# Designing a minibinder against SoxY

The target is the thiosulfate oxidation carrier protein SoxY from Algicella marina.

Target sequence: MHLRRRTFFVTGLSATAMLTLLPEASAKQIADAIDNFTGGAQLSEGGVDLAIDSIAENGFTVPVEVFADNAVSIAIFADDNPDAEVVVFTFGQFAGKRRASTRMRLARSQNVIAIAQMADGTYRSTAKKVAVIIGGCGA

Starting binder sequence: MSELVEPFRIKIKGYTRVNIKIDEEKKRVTIRAERKDDGSELEITIDYDDDGNAAKNGKRLHYRKYATKPDDNDEIGVFLFFEAQ

All structures and effects described here are predicted by models, and none has been checked in the laboratory.

## 1. P7L

With P7L, predicted affinity is higher. In the binder's first strand, both proline and leucine form a backbone hydrogen bond with target Gly92 and rest against target Phe94, while binder Asp49 and Phe82 lose their contacts with that ring. The contacts do not explain the gain, though leucine generally suits a strand better than proline. This becomes the working design.

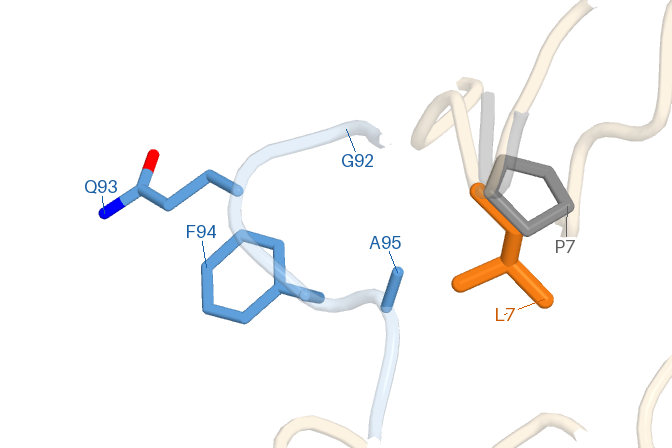
P7L beside target Gly92, Phe94 and Ala95, with the old side chain gray, the new one orange and target residues blue. Here and below, any dashes link polar atoms that lie close in one sampled model; the text follows the consensus of the predictions, so the two can differ.

## 2. G52V

G52V also gives higher predicted affinity. Gly52, in the binder's first helix, only grazes target Phe94, whereas valine sits against it. Covering the aromatic ring with a small hydrophobic side chain probably accounts for the gain, and the replacement is kept.

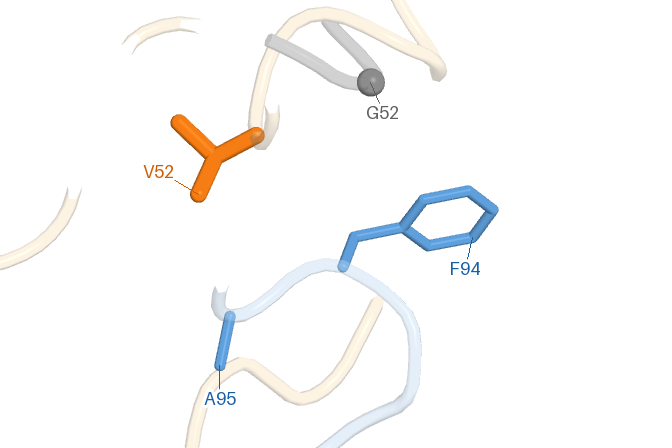
G52V near target Phe94 and Ala95, with the old binder overlaid on the new pose.

## 3. K11D + D47I

Predicted affinity is far lower with K11D + D47I. Binder position 11 keeps its backbone bond to target Val88 but loses its side-chain contact there and its salt bridge to target Glu85, which aspartate may repel. In the fourth strand, binder position 47 only brushes the target before and after. The charge reversal is the likelier cause, although it is not isolated. Neither replacement is kept.

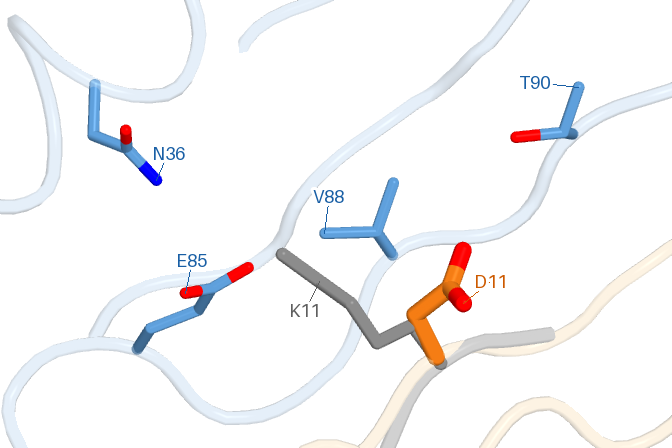
K11D with target Glu85, Val88 and Thr90.

## 4. Y48I

Y48I leaves predicted affinity about the same. Binder Tyr48, in a loop, has only a glancing contact with target Ala95, so there may be little to lose when isoleucine gives it up. Binder Asp49 and Ala55 gain contacts without evident net benefit. Tyrosine stays.

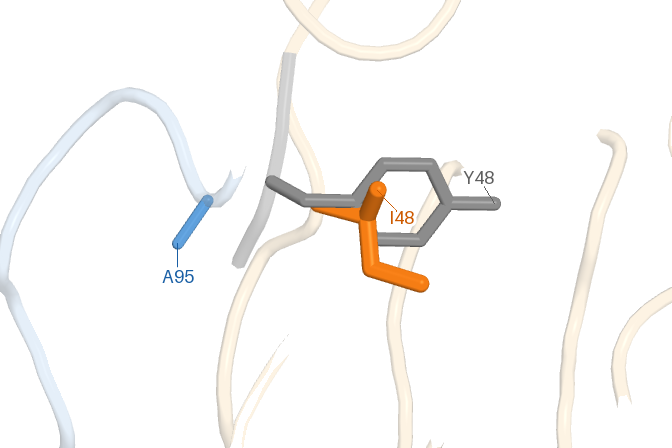
Y48I near target Ala95.

## 5. V52Y

For V52Y, predicted affinity is lower. Binder Val52 lies against target Phe94, but tyrosine finds no lasting contact, and the salt bridge from binder Lys13 to target Asp83 also disappears. Glycine seems too small for this helix position and tyrosine too bulky, so the working design retains valine.

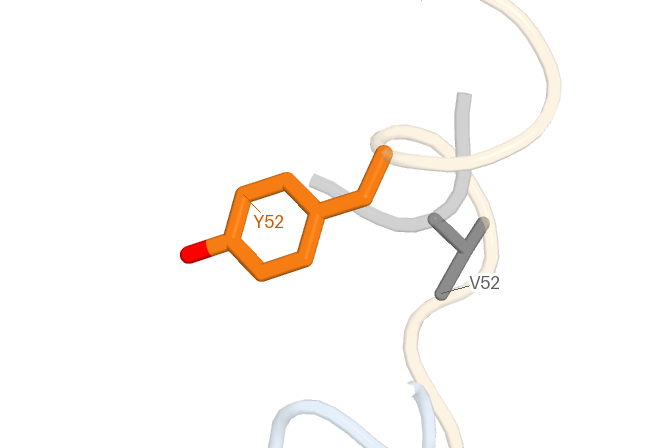
V52Y with the old binder overlaid on the new pose and no target residue near enough to draw.

## 6. V5Y + L7H

The pair V5Y + L7H has lower predicted affinity and is dropped. Binder position 5 still meets target Phe94. Binder His7 preserves the backbone bond to target Gly92, but lies against target Ala95 instead of Phe94. More polar side chains may suit this hydrophobic patch less well, though either replacement could be responsible.

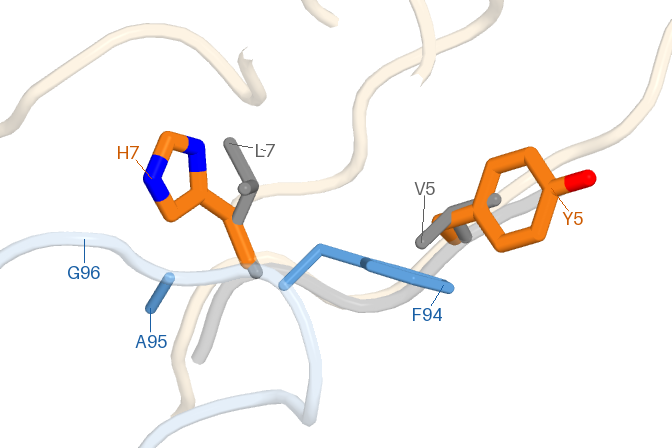
V5Y + L7H beside target Phe94, Ala95 and Gly96.

## 7. S40D + I46K

Predicted affinity is lower after S40D + I46K, both in the binder's fourth strand. Binder Lys46 loses isoleucine's contact with target Phe89, while reaching target Phe91 and hydrogen bonding to the backbone of target Ala95, Lys97 and Arg99. Burying a charge in this largely nonpolar site may cost more than those bonds repay. Binder Asp40 only skims the target but could contribute too. Both are discarded.

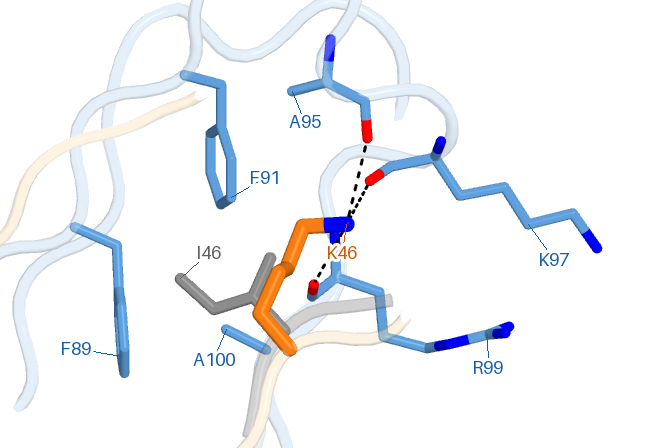
I46K among target Phe89, Phe91, Ala95, Lys97, Arg99 and Ala100.

## 8. R9Y + I10V

R9Y + I10V yields lower predicted affinity and is not kept. These first-strand positions retain their respective contacts with target Thr90 and Phe89. However, binder Lys11, Ile12 and Ile46 lose side-chain contacts with target Val88, Val87 and Phe89, suggesting that the pair loosens the fit along the strand.

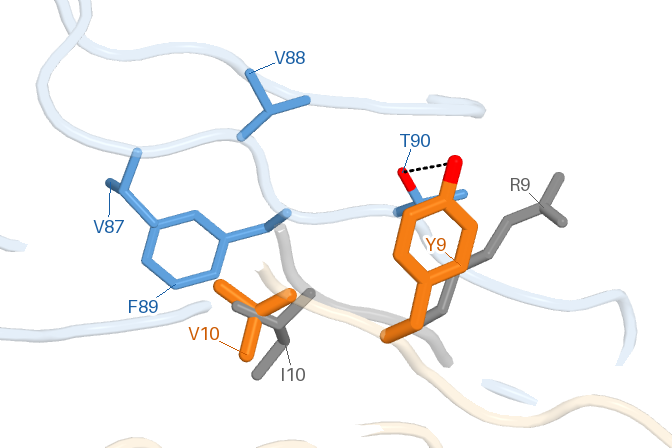
R9Y + I10V along target Val87, Val88, Phe89 and Thr90.

## 9. D38W

With D38W, predicted affinity is lower. Binder Asp38, in a loop, forms a salt bridge with target Arg105. Tryptophan instead spreads over target Asn81, Pro82, Arg105 and Ala107, while target Asp83 switches partners from binder Lys13 to Arg35. The broader contact apparently fails to make up for the lost charge pair, and aspartate stays.

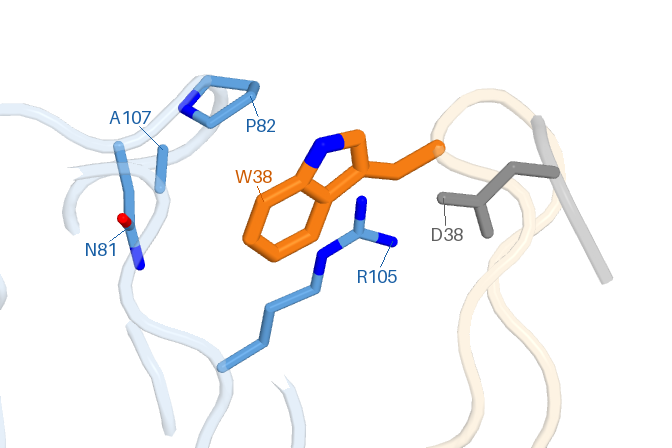
D38W with target Asn81, Pro82, Arg105 and Ala107, the old binder overlaid on the new pose.

## 10. G14K + I46L

Predicted affinity is higher with G14K + I46L, and both enter the working design. Where glycine has no regular partner, binder loop residue Lys14 forms a salt bridge with target Asp83, taking over from binder Lys13. Binder Leu46 keeps target Ala100 but leaves Phe89, and binder Ala55 reaches target Phe94. A better placed charge or a better hydrophobic fit could explain the gain.

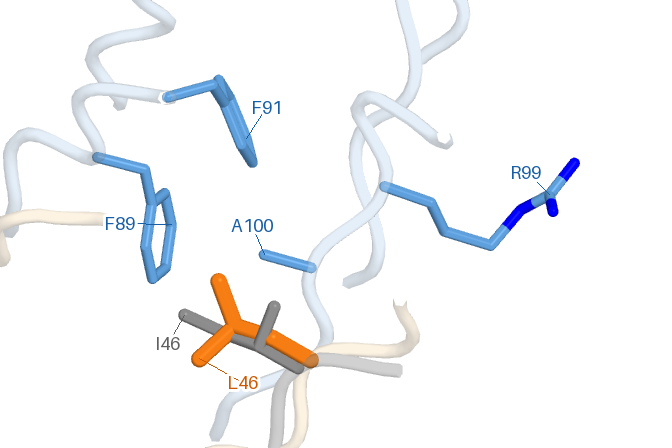
I46L among target Phe89, Phe91, Arg99 and Ala100.

## 11. L7Q + K13A

L7Q + K13A makes predicted affinity far lower. Binder Gln7 keeps the backbone bond to target Gly92 but lacks leucine's side-chain contact, currently with target Ala95. Binder Ala13 gives up a faint contact with target Asp83 and removes a positive charge near it. Binder Ile12 also leaves target Val87. Lost hydrophobic contact and weaker charge attraction may both matter, and neither replacement is adopted.

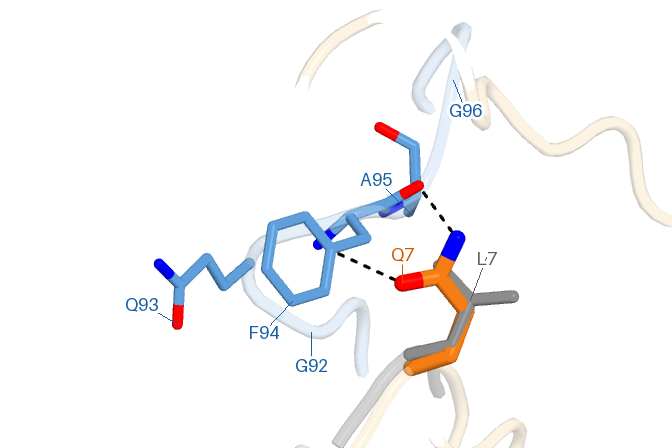
L7Q beside target Gly92, Phe94 and Ala95.

## 12. K11G + I12F

Predicted affinity is much lower for K11G + I12F, so the pair is dropped. Binder Gly11 retains only the backbone bond to target Val88, losing the salt bridge to target Glu85. Binder Phe12 hardly reaches target Val87, against which isoleucine fits closely. As in design 3, removing Lys11 accompanies a large loss, though again with a second replacement. Glycine may also destabilize the strand.

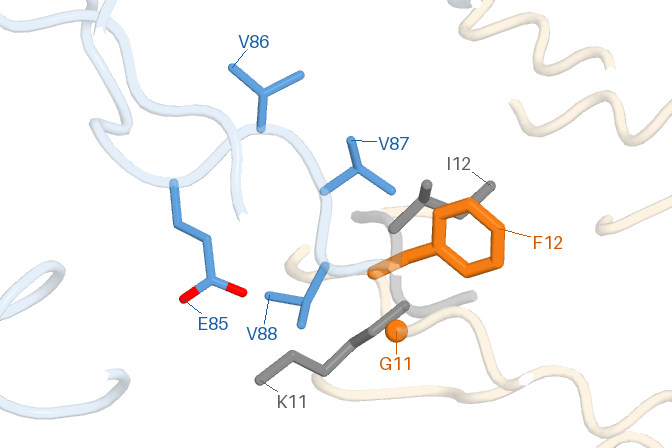
K11G + I12F opposite target Glu85, Val87 and Val88.

## 13. R35F + F82Y

R35F + F82Y results in lower predicted affinity. In the third strand, binder Phe35 still lies against target Arg105 but cannot make arginine's hydrogen bond to the backbone of target Gly138. In the sixth strand, binder Tyr82 loses contact with target Phe94, as does binder Ala55 in the helix. These losses may outweigh relief from the repulsion between arginines. The working design stands.

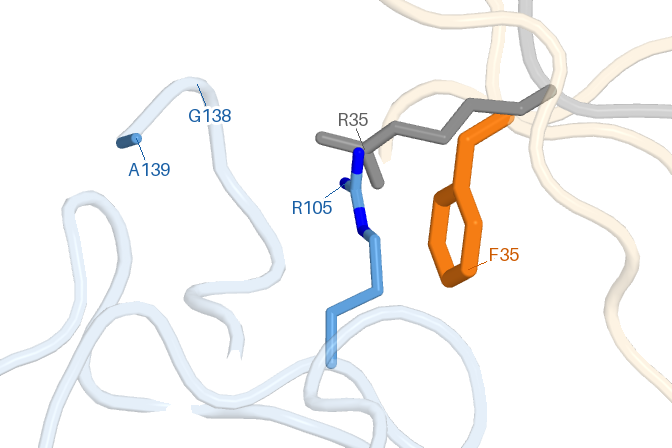
R35F near target Arg105, Gly138 and Ala139.

## 14. I10F + E75F

With I10F + E75F, predicted affinity is far lower. Binder Phe10 still meets target Phe89, while binder Phe75 removes a negative charge near target Glu85 and makes no lasting contact. These contacts do not explain the loss; the larger rings might crowd the interface or disturb the binder's fold. Both are rejected.

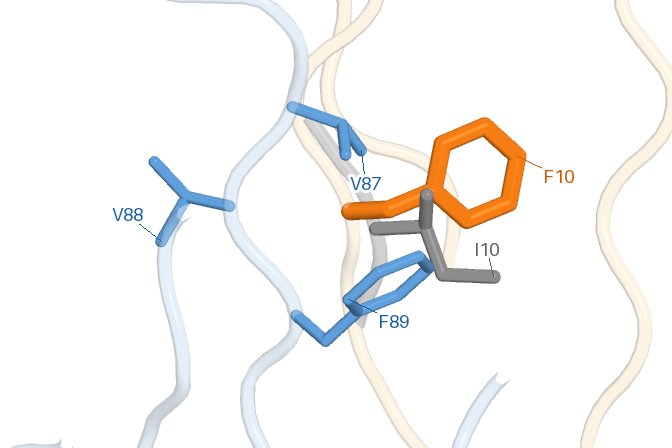
I10F opposite target Val87, Val88 and Phe89.

## 15. R35Y + F82R

Predicted affinity comes out lower for R35Y + F82R, and neither is kept. Binder Tyr35 stays against target Arg105 without the bond to target Gly138, and binder Arg82 only grazes target Phe94. This resembles design 13, but both designs change the same two positions, so their separate importance remains unknown.

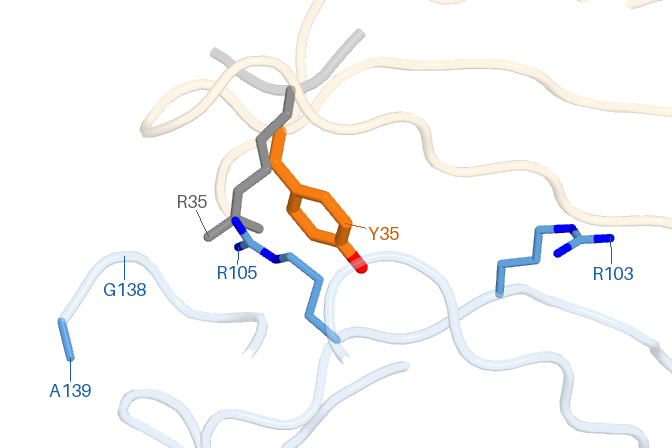
R35Y near target Arg103, Arg105 and Gly138.

## 16. D51E + A55L

D51E + A55L brings higher predicted affinity, and both helix replacements are carried forward. Binder Glu51 keeps contact with target Gly96 but leaves Phe94. Binder Leu55 offers that ring more hydrophobic surface than alanine does, and binder Ala54 joins it, while binder Lys13 regains its salt bridge to target Asp83. Better nonpolar cover for Phe94 is a plausible reason, though neither replacement is tested alone.

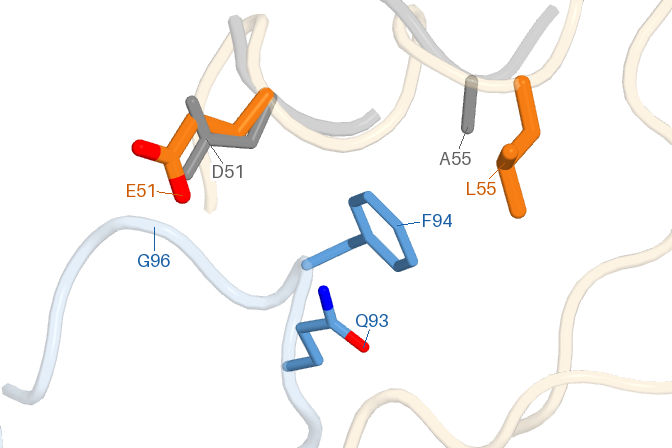
D51E + A55L beside target Gln93, Phe94 and Gly96.

## 17. D47E + P70D

After D47E + P70D, predicted affinity is lower. Binder Asp47 now pairs with target Arg99, and the longer glutamate pairs with target Lys97 instead. Binder Lys13 and Ala54 lose their recently gained contacts. Binder loop position 70 does not engage the target in either form, so the cause could be the shifted salt bridge or an indirect effect of removing proline. Both are set aside.

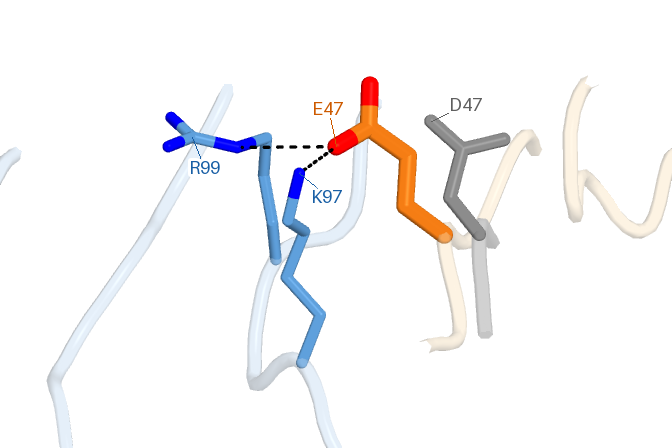
D47E with target Lys97 and Arg99.

## 18. E41I

E41I has lower predicted affinity, so glutamate stays. Neither side chain at this fourth-strand position has a regular partner on the target. The effect is presumably indirect, since binder Leu42 loses contact with target Arg103 and binder Glu51 with target Gly96.

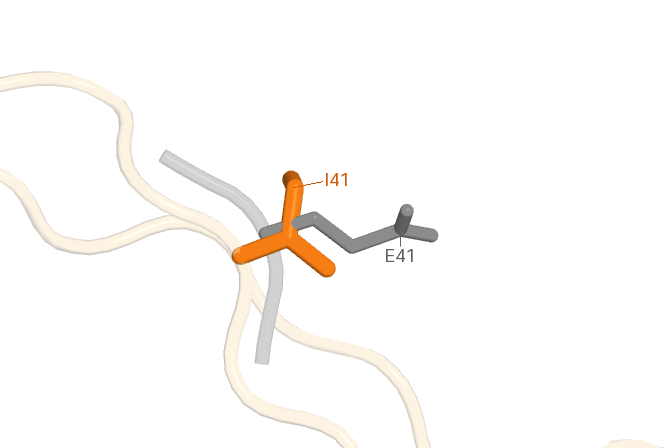
E41I, with no target residue close enough to show.

## 19. G77N + A84L

Predicted affinity is essentially unchanged by G77N + A84L. Both positions, in the binder's sixth strand, remain free of lasting target contacts, which is consistent with the neutral result. Neither replacement is adopted.

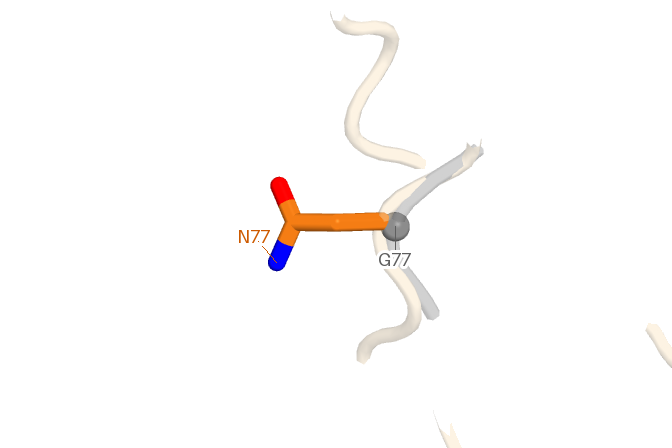
G77N, with no target residue within drawing range.

## What the predictions favor against SoxY

The best overall is design 16, which carries P7L + G14K + I46L + D51E + G52V + A55L. Its predicted affinity is far higher than that of the starting binder, and its interface is modelled with confidence.

Final binder sequence: MSELVELFRIKIKKYTRVNIKIDEEKKRVTIRAERKDDGSELEITLDYDDEVNALKNGKRLHYRKYATKPDDNDEIGVFLFFEAQ

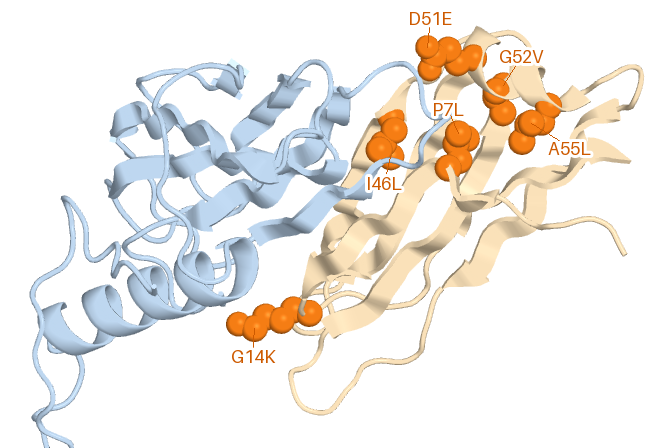
The final complex, with the target pale blue, the binder pale orange and side chains that differ from the start as orange spheres.

The predictions favor a binder that pairs its strands with the target's backbone. Binder positions 7, 9 and 11 hydrogen bond to target Gly92, Thr90 and Val88, and binder Thr45 to target Ser101. Aliphatic side chains suit this seam: binder Leu7 meets target Ala95, Ile10 and Ile44 meet target Phe89, Ile12 meets target Val87, and Leu46 meets target Ala100. Binder Phe8 adds an aromatic contact with target Phe91.

Around target Phe94, the models favor nonpolar cover, supplied by binder Val5, Ala54, Leu55 and Phe82. Valine is preferred to glycine or tyrosine at binder position 52, although its contact with the ring does not persist in the final model.

Complementary charges complete the predicted interface. Binder Lys11 pairs with target Glu85, Lys13 and Lys14 with target Asp83, Asp38 with target Arg105, and Asp47 with target Arg99.

The predictions argue against removing binder Lys11, placing polar residues at 7 or lysine at 46, introducing aromatic rings at 10, 12, 35 or 38, and replacing Phe82 or Glu41. Most of these warnings come from paired replacements and are therefore tentative. Extra contacts alone do not ensure higher predicted affinity, particularly when they bury a charge or displace a salt bridge.